# A nanobody against an Enterococcus Aha1-like domain

The target was the Activator of Hsp90 ATPase homologue 1/2-like C-terminal domain-containing protein from Enterococcus.

Target sequence: MKLYHQENKIFFQQELVIHTSVSKVWQLLTTTEGLAKWFPELDAEHLTEKNVLTFKADGFKAEMDVLAYDKPTYFKLMWDSGEISFRLKENIPNETNLDFLEILPDSFPNLYQDIAGWHYELRRLKGAAEGKEVIFTADCIKQKAEEMRRMMEEQRKLDK

Starting nanobody, numbered sequentially along the chain: QVQLVESGGGLVQPGGSLRLSCAASRSISGYNIVGWYRQAPGKERESVASHSSNGEKAYADSVKGRFTISRDNAKNTVYLQMNSLKPEDTAVYYCTTVPLMLREFSWGQGTQVTVSS

Modelled complex:
Amino acid sequence: MKLYHQENKIFFQQELVIHTSVSKVWQLLTTTEGLAKWFPELDAEHLTEKNVLTFKADGFKAEMDVLAYDKPTYFKLMWDSGEISFRLKENIPNETNLDFLEILPDSFPNLYQDIAGWHYELRRLKGAAEGKEVIFTADCIKQKAEEMRRMMEEQRKLDK
Amino acid sequence: QVQLVESGGGLVQPGGSLRLSCAASRSISGYNIVGWYRQAPGKERESVASHSSNGEKAYADSVKGRFTISRDNAKNTVYLQMNSLKPEDTAVYYCTTVPLMLREFSWGQGTQVTVSS
Repeated sequence: MKLYHQENKIFFQQELVIHTSVSKVWQLLTTTEGLAKWFPELDAEHLTEKNVLTFKADGFKAEMDVLAYDKPTYFKLMWDSGEISFRLKENIPNETNLDFLEILPDSFPNLYQDIAGWHYELRRLKGAAEGKEVIFTADCIKQKAEEMRRMMEEQRKLDK
Repeated sequence: QVQLVESGGGLVQPGGSLRLSCAASRSISGYNIVGWYRQAPGKERESVASHSSNGEKAYADSVKGRFTISRDNAKNTVYLQMNSLKPEDTAVYYCTTVPLMLREFSWGQGTQVTVSS
């Protein structure tokens, strides 16, 4: 994983090897049935019609504009005031490399909790694709977020 | 973490207007999603309006065309303009912020809106 700051933005990059086909990973990213297996707050009901993913939680709703859609290898969308992207490559049958990138402005609220959340949600995506359950708690996210915040603070001191 | 304080409620006749305000203790610039919820006596809390930092707005069907959500990042405030008010709009109105990855919402204490003749 890479976590770095550049030009008033924070970059989180995570590579994962997923032991399934690129087609299966693409389905998990781009369909409501697929999303429900690892990120149930997201749905793809309006993905093709309106070019959005919809975030729903506790009666609250927001649309995330899709910025790129190159089936089955590249999917990029707004993540509120930031952005996320998924780049997929099937190196050999049933072995897919995922290169995830999140870019957040410094003003992004709860920035490190969002990044730490993606750390765990990507592992849930891998688990869903491989038929494994991945469980984590809000406390896990908060502890990871604090760890990432301290790593970034230390890195920025070295870059003076 | 953010503290929210709602204001602007009151008693109004049917067809009237109110503007609710929500003051936040921290900057709402770049905030993921801000929203308004309401709860009438004996009813479940329902989402009324939401506003994302990218400018997207959403409304409940029961208020669409009558209510407008907005935010003023310079004043650190979220607004709900309520027009053509009806008795069924009577409720306590709450402002909230919604972090996308952590399902711990911040809530204010609420402001009462009463619509009666």

All structures and outcomes here came from computational prediction, not from measurement.

## The hydrophobic face around target F55

The first mutant changed I to D at position 33, in the binder's CDR1. In the starting design, which served as the reference, I33 rested against target F55, F60 and A62. Predicted binding, given this substitution, dropped. The mutant could not be placed reliably on the target, probably because a carboxylate gives up water at a high cost and gains little among nonpolar side chains.

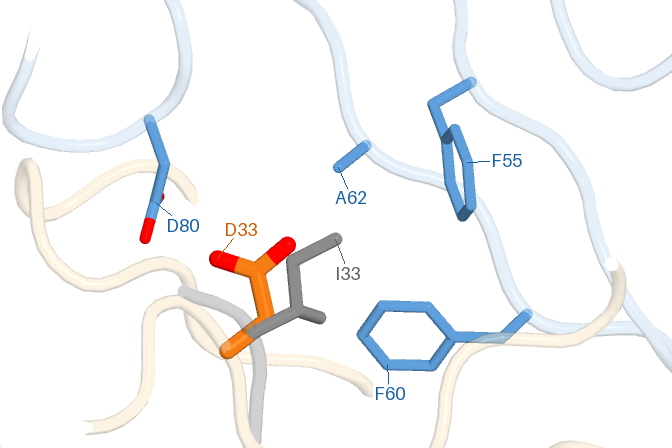
I to D at position 33 near target F55, F60, A62 and D80, with the mutant laid onto the earlier pose, the old side chain gray, the new one orange and target residues blue. Only one of the repeated predictions is pictured each time, with dashes for its possible hydrogen bonds; the discussion ignores those that don't recur across predictions.

The next mutant changed I to V at position 33, shortening the same side chain by one carbon. This was expected to leave the complex about as stable as before. V33 kept target F60 and A62 but no longer reached F55, and binder V98 lost contact with F60. Branched, nonpolar character seemed to matter more than exact length. The reference kept I33.

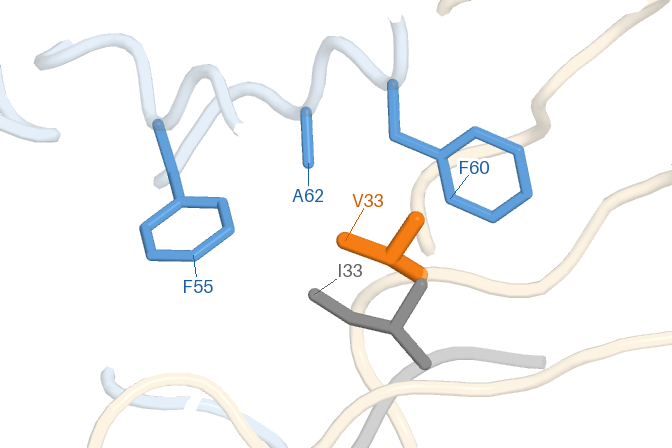
I to V at position 33, with target F55, F60 and A62.

In CDR3 came L to F at position 100, where the leucine lay against target F55, M64 and W79. Our model estimated that this boosted binding. F100 retained target F55 and W79 and met D80 in place of M64. A broad, flat ring plausibly filled the space beside the two aromatic residues more fully. This mutant became the reference.

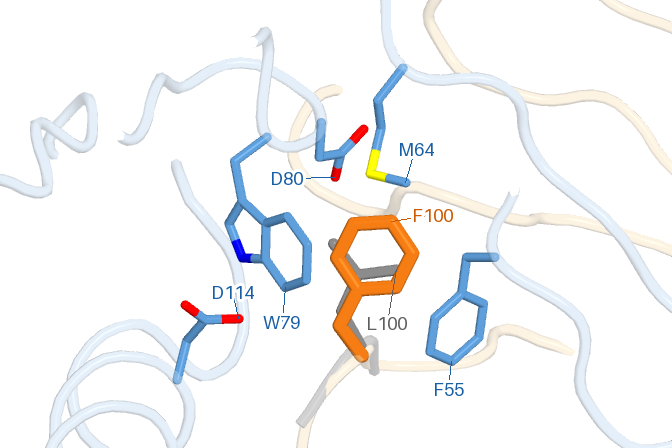
L to F at position 100, with target F55, M64, W79, D80 and D114.

One mutant combined N to G at position 54 with F to D at position 100. Binder N54 then had no persistent partner, whereas F100 touched target F55, W79 and D80. Predicted binding fell sharply, and no dependable pose emerged. A negative charge among aromatic rings and beside target D80 was the likelier cause, although the glycine's share could not be separated.

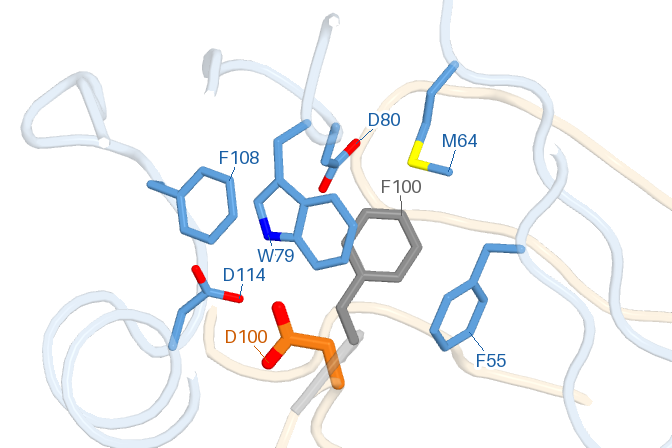
F to D at position 100, with target F55, M64, W79, D80, F108 and D114.

The ring lying against target F55 and W79 was next exchanged on its own, by F to H at position 100. This was expected to weaken the complex greatly, and the pose was again uncertain. Histidine is aromatic but smaller and more polar. Since leucine had been tolerated, the site apparently needed hydrophobic bulk more than a ring as such.

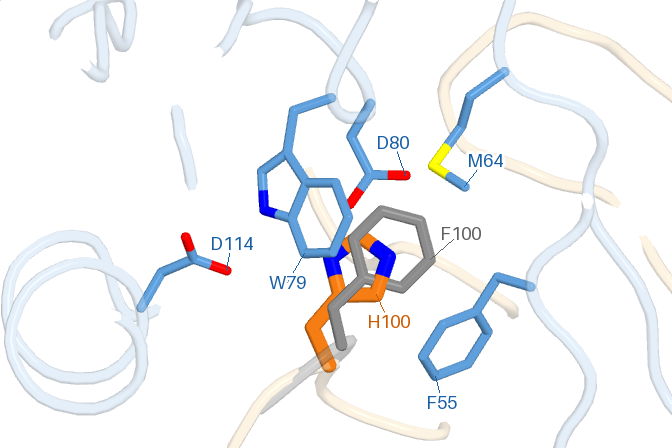
F to H at position 100, with target F55, M64, W79, D80 and D114.

## CDR3 and the neighbouring strands

Another mutant paired T to Y at position 96 with R to I at position 103. Binder T96 touched target F60, and R103 formed a salt bridge with target E41. Our model estimated that the pair severely diminished binding, and it found no reliable arrangement. Tyrosine may have crowded F60, and isoleucine could not form a salt bridge, but neither effect was isolated.

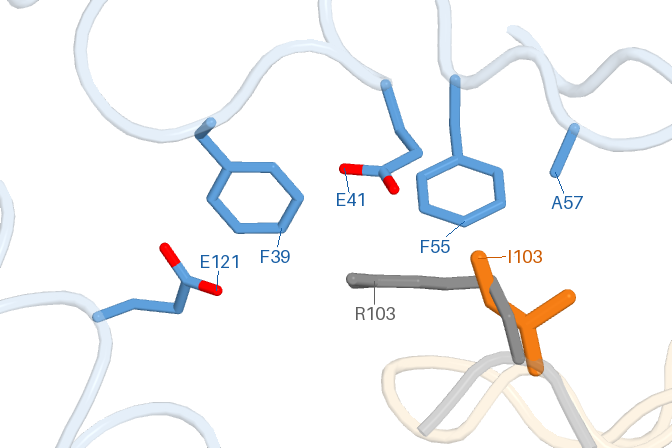
R to I at position 103, with target F39, E41, F55, A57 and E121.

Next came E to Q at position 56 together with M to F at position 101. Binder E56, in CDR2, sat close to the like charge of target E63. M101 occupied a pocket formed by target F39, D114, G117, W118 and E121. Predicted binding, given both substitutions, rose.

Q56 hydrogen-bonded to the backbone of target E63, F101 added W79 to the pocket contacts, and binder R103 gained a salt bridge with target D58. Relief of repulsion and a fuller pocket were both plausible, and neither could be credited alone. Both substitutions entered the reference.

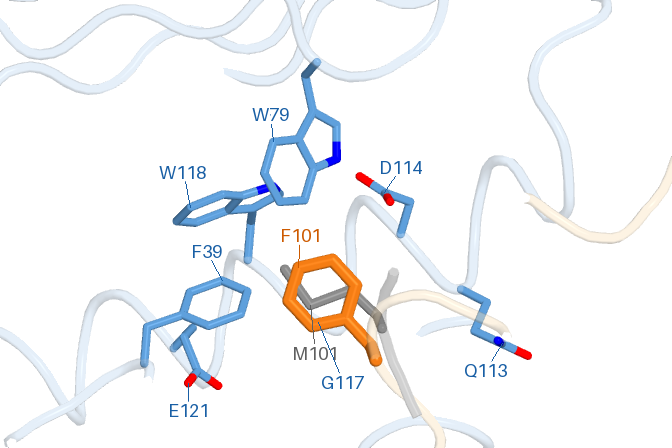
M to F at position 101, with target F39, W79, Q113, D114, G117, W118 and E121.

The substitution G to F at position 35 put a ring where the binder had only grazed target F60. It was expected to weaken the complex substantially. F35 reached target A57 and F60, but binder T96 lost F60, and the hydrogen bonds from binder N32 to target D80 and from binder S47 to the target G59 backbone disappeared. Binder R103 gained a salt bridge with target E121 but approached the like charge of R124. The glycine had probably left room that F60 needed.

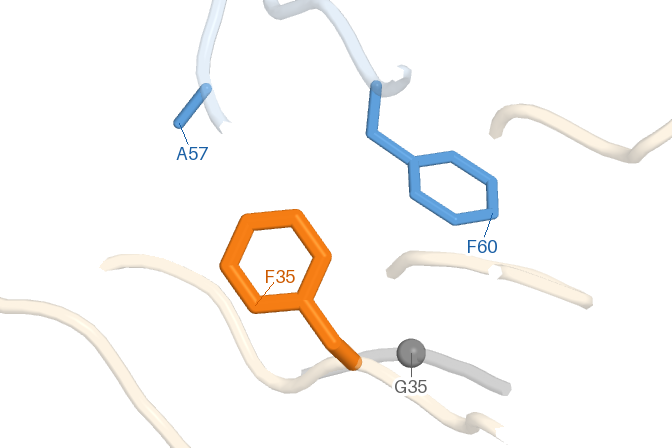
G to F at position 35, with target A57 and F60.

## The rim at target P109 and D80

In CDR1 came G to D at position 30, where the glycine backbone hydrogen-bonded to target N110. Our model estimated that this boosted binding. Yet D30 only brushed target P109 and N110, and binder V98 lost its firm contact with target F60. The contacts did not explain the gain. D30 was carried forward in the new reference.

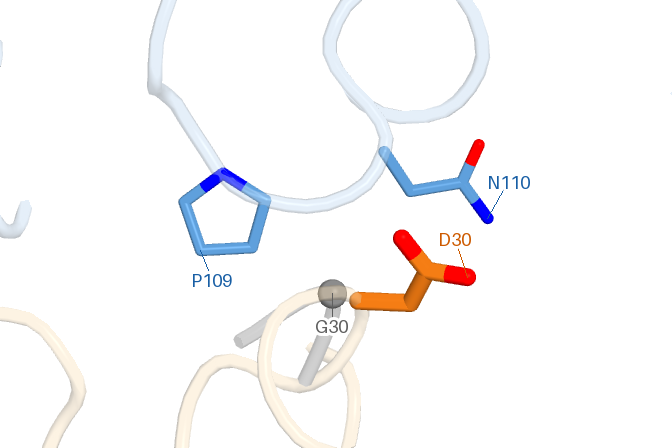
G to D at position 30, with target P109 and N110.

The adjacent substitution was S to I at position 29, a residue in only glancing contact with target P109. Predicted binding dropped. I29 remained just as peripheral, while binder F101 lost a backbone hydrogen bond to target Q113. An exposed hydrophobic side chain may have offered nothing here, though the local contacts gave no clear reason for the decline.

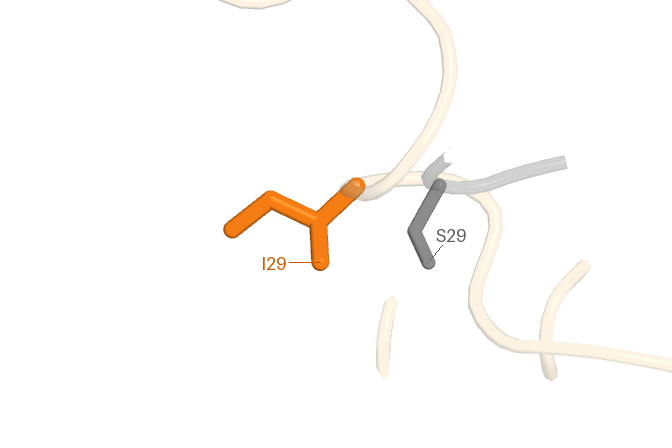
S to I at position 29, with no target residue close enough to be drawn.

In CDR2 came N to Q at position 54. In the current reference, N54 lay against target D80 and S81 and hydrogen-bonded to D80 through its own backbone. The substitution was expected to weaken the complex. Q54 bonded to the backbone of target D80 but left S81, and binder S53 lost target P109. Contacts gained by binder A58 and V98 did not compensate. The longer amide probably fitted this turn less closely.

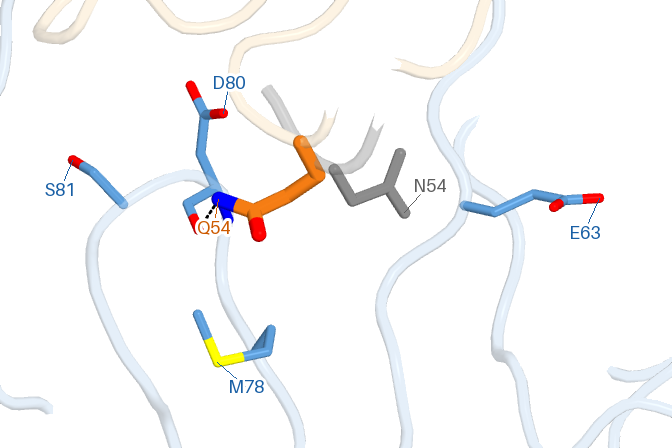
N to Q at position 54 near target E63, M78, D80 and S81, with the old binder laid onto the new pose.

## The W118 pocket and the F60 patch

The next mutant changed F to L at position 101. The phenylalanine contacted target F39, W79, D114, G117, W118 and E121, and its backbone hydrogen-bonded to Q113. Our model estimated that the substitution diminished binding. L101 touched the same pocket residues but lacked that hydrogen bond, and new salt bridges from binder R45 and R103 did not make up the difference. Leucine presumably filled the pocket less completely than a ring.

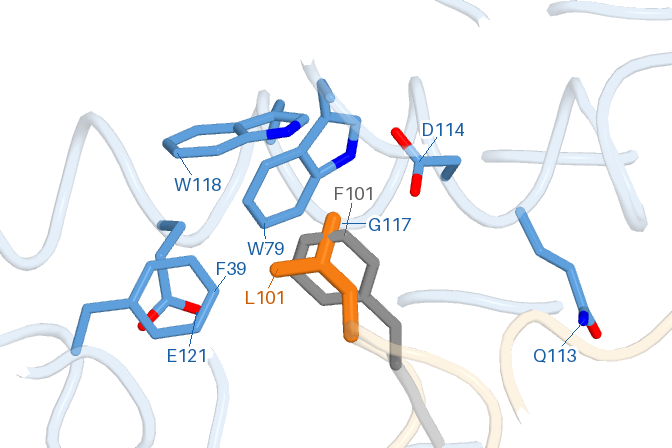
F to L at position 101, with target F39, W79, Q113, D114, G117, W118 and E121.

At the base of CDR3, T to N at position 96 replaced a side chain that leaned on target F60. Predicted binding, given this substitution, fell. N96 had no lasting partner. Binder V98 regained F60, but binder I33 lost target A62 and F101 lost its bond to target Q113. Threonine's compact, methyl-bearing branch probably suited the aromatic ring better than an amide did.

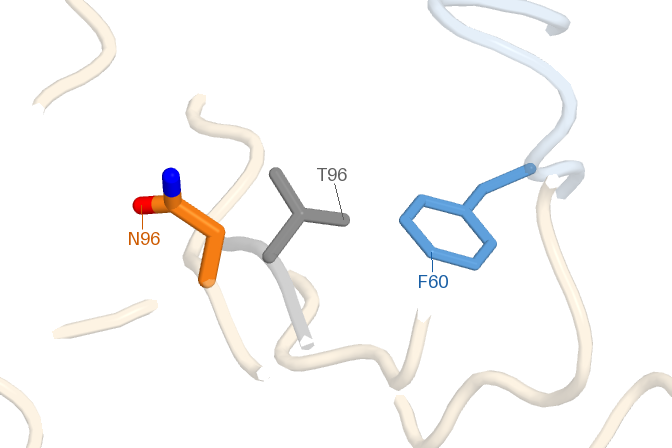
T to N at position 96, with target F60.

Another mutant joined S to L at position 52 with V to I at position 98. Binder S52 only skimmed target D80, and V98 lay loosely near target F55, A57, D58 and F60. The pair was expected to strengthen the complex. L52 settled against target A62 and D80, and I98 against F60, while binder I33 gave up A62. Modestly larger aliphatic side chains seemed to take up slack, although their separate contributions were unknown. This mutant became the reference.

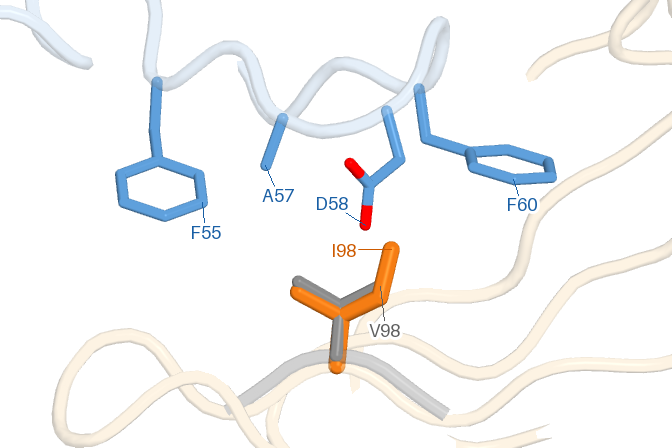
V to I at position 98, with target F55, A57, D58 and F60.

The substitution F to A at position 101 removed the ring that sat among target F39, W79 and W118. Our model estimated that it diminished binding. A101 touched only target Q113, while binder Y37 gained hydrogen bonds to target D58. The vacated pocket was the likely cause.

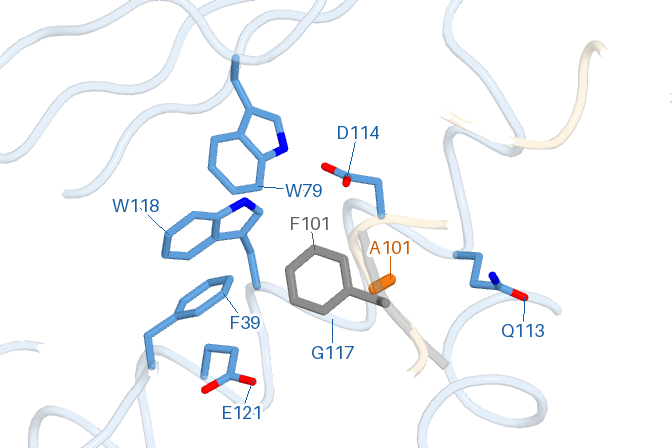
F to A at position 101, with target F39, W79, Q113, D114, G117, W118 and E121.

## The three loops and their shared surface

One mutant combined D to P at position 30 with F to Y at position 101. Binder D30 lay lightly against target P109 and N110, and F101 filled the W118 pocket. Predicted binding dropped steeply. P30 contacted target N110. Y101 left the aromatic pocket residues, hydrogen-bonding to target N110 and touching Q113, D114 and I141, while binder L102 lost target Q113 and K142. The pocket may have had no place for a hydroxyl, but proline could also have distorted CDR1.

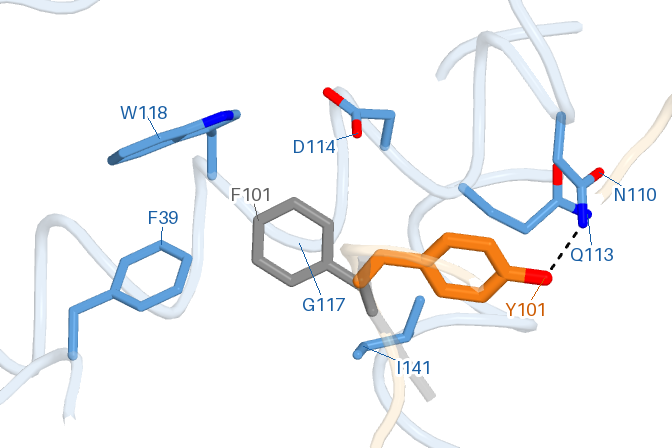
F to Y at position 101, with target F39, N110, Q113, D114, G117, W118 and I141.

Within CDR1, D to G at position 30 was paired with I to Y at position 33. Binder D30 was at the fringe of target P109 and N110, and I33 now rested on target F55. The pair was expected to weaken the complex greatly.

G30 stayed peripheral. Y33 met target F60 in place of F55, and binder Y37, S47 and T96 all lost their side-chain packing with F60, although Y37 gained hydrogen bonds to the target backbone. Tyrosine probably intruded on the space around F60. The return to glycine also undid an earlier predicted gain, so tyrosine could not take all the blame.

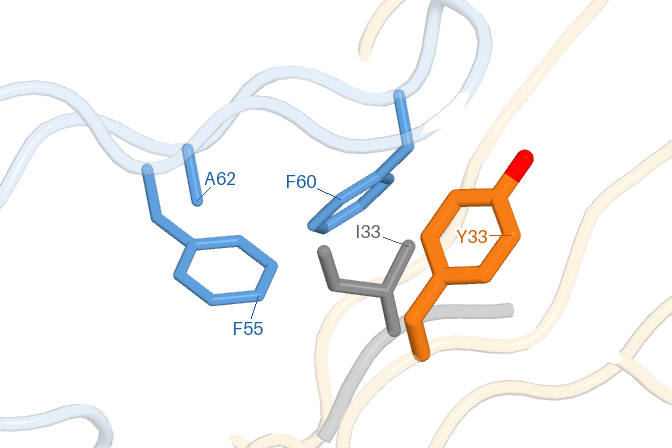
I to Y at position 33, with target F55, F60 and A62.

A further mutant carried L to F at position 52 and F to I at position 101. Binder L52 touched target A62 and D80, and F101 sat in the W118 pocket. Our model estimated that the pair sharply diminished binding. F52 additionally reached target M64, but binder Q56 lost target E63. I101 gained target I141 while losing W79, E121 and the bond to Q113. Crowding in CDR2 and a poorer pocket fit may both have contributed.

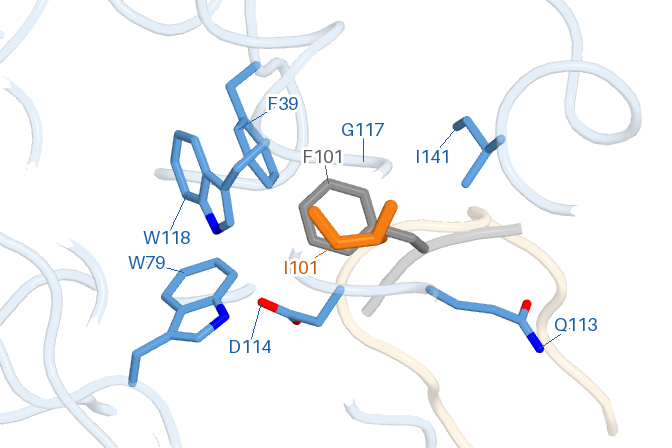
F to I at position 101, with target F39, W79, Q113, D114, G117, W118 and I141.

## The interface as a whole

The best design was the reference that acquired L52 and I98, and it also carried D30, Q56, F100 and F101. Its modelled interface was confident, and it was predicted to bind far better than the starting nanobody.

Its sequence was: QVQLVESGGGLVQPGGSLRLSCAASRSISDYNIVGWYRQAPGKERESVASHLSNGQKAYADSVKGRFTISRDNAKNTVYLQMNSLKPEDTAVYYCTTIPFFLREFSWGQGTQVTVSS

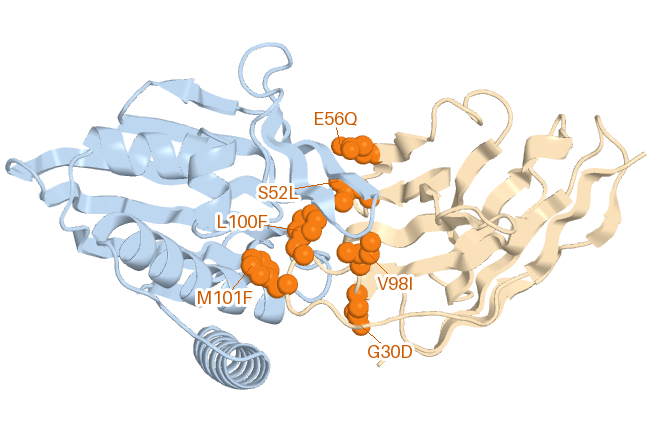
The whole final complex, with the target pale blue, the binder pale orange and the side chains that differ from the start as orange spheres.

The predictions favored two phenylalanines in CDR3. Binder F100 lay against target F55, A62, M64, W79 and D80, and F101 filled the pocket lined by target F39, W79 and W118. Beside them, binder L102 covered target Q113, A138, I141 and K142. Polar residues at position 100 and smaller aliphatic ones at 101 were disfavored, as was a mutant containing Y101.

Around target F55 and F60, the predictions favored compact side chains that left room for the target's rings: I or V at binder position 33, G at 35 and T at 96. The aliphatic pair L52 and I98 appeared to complete the fit. Charge at 33 was disfavored, as was every mutant with an aromatic residue at 33, 35, 52 or 96, although only position 35 received one in isolation.

At the rim, the predictions favored small or polar binder residues: S29, D30, hydrogen bonding from N32, S53 and N54 to target D80, and, in company with F101, a neutral Q56 beside target E63. Overall, they favored filling the existing hydrophobic hollows without burying a charge or crowding target F60.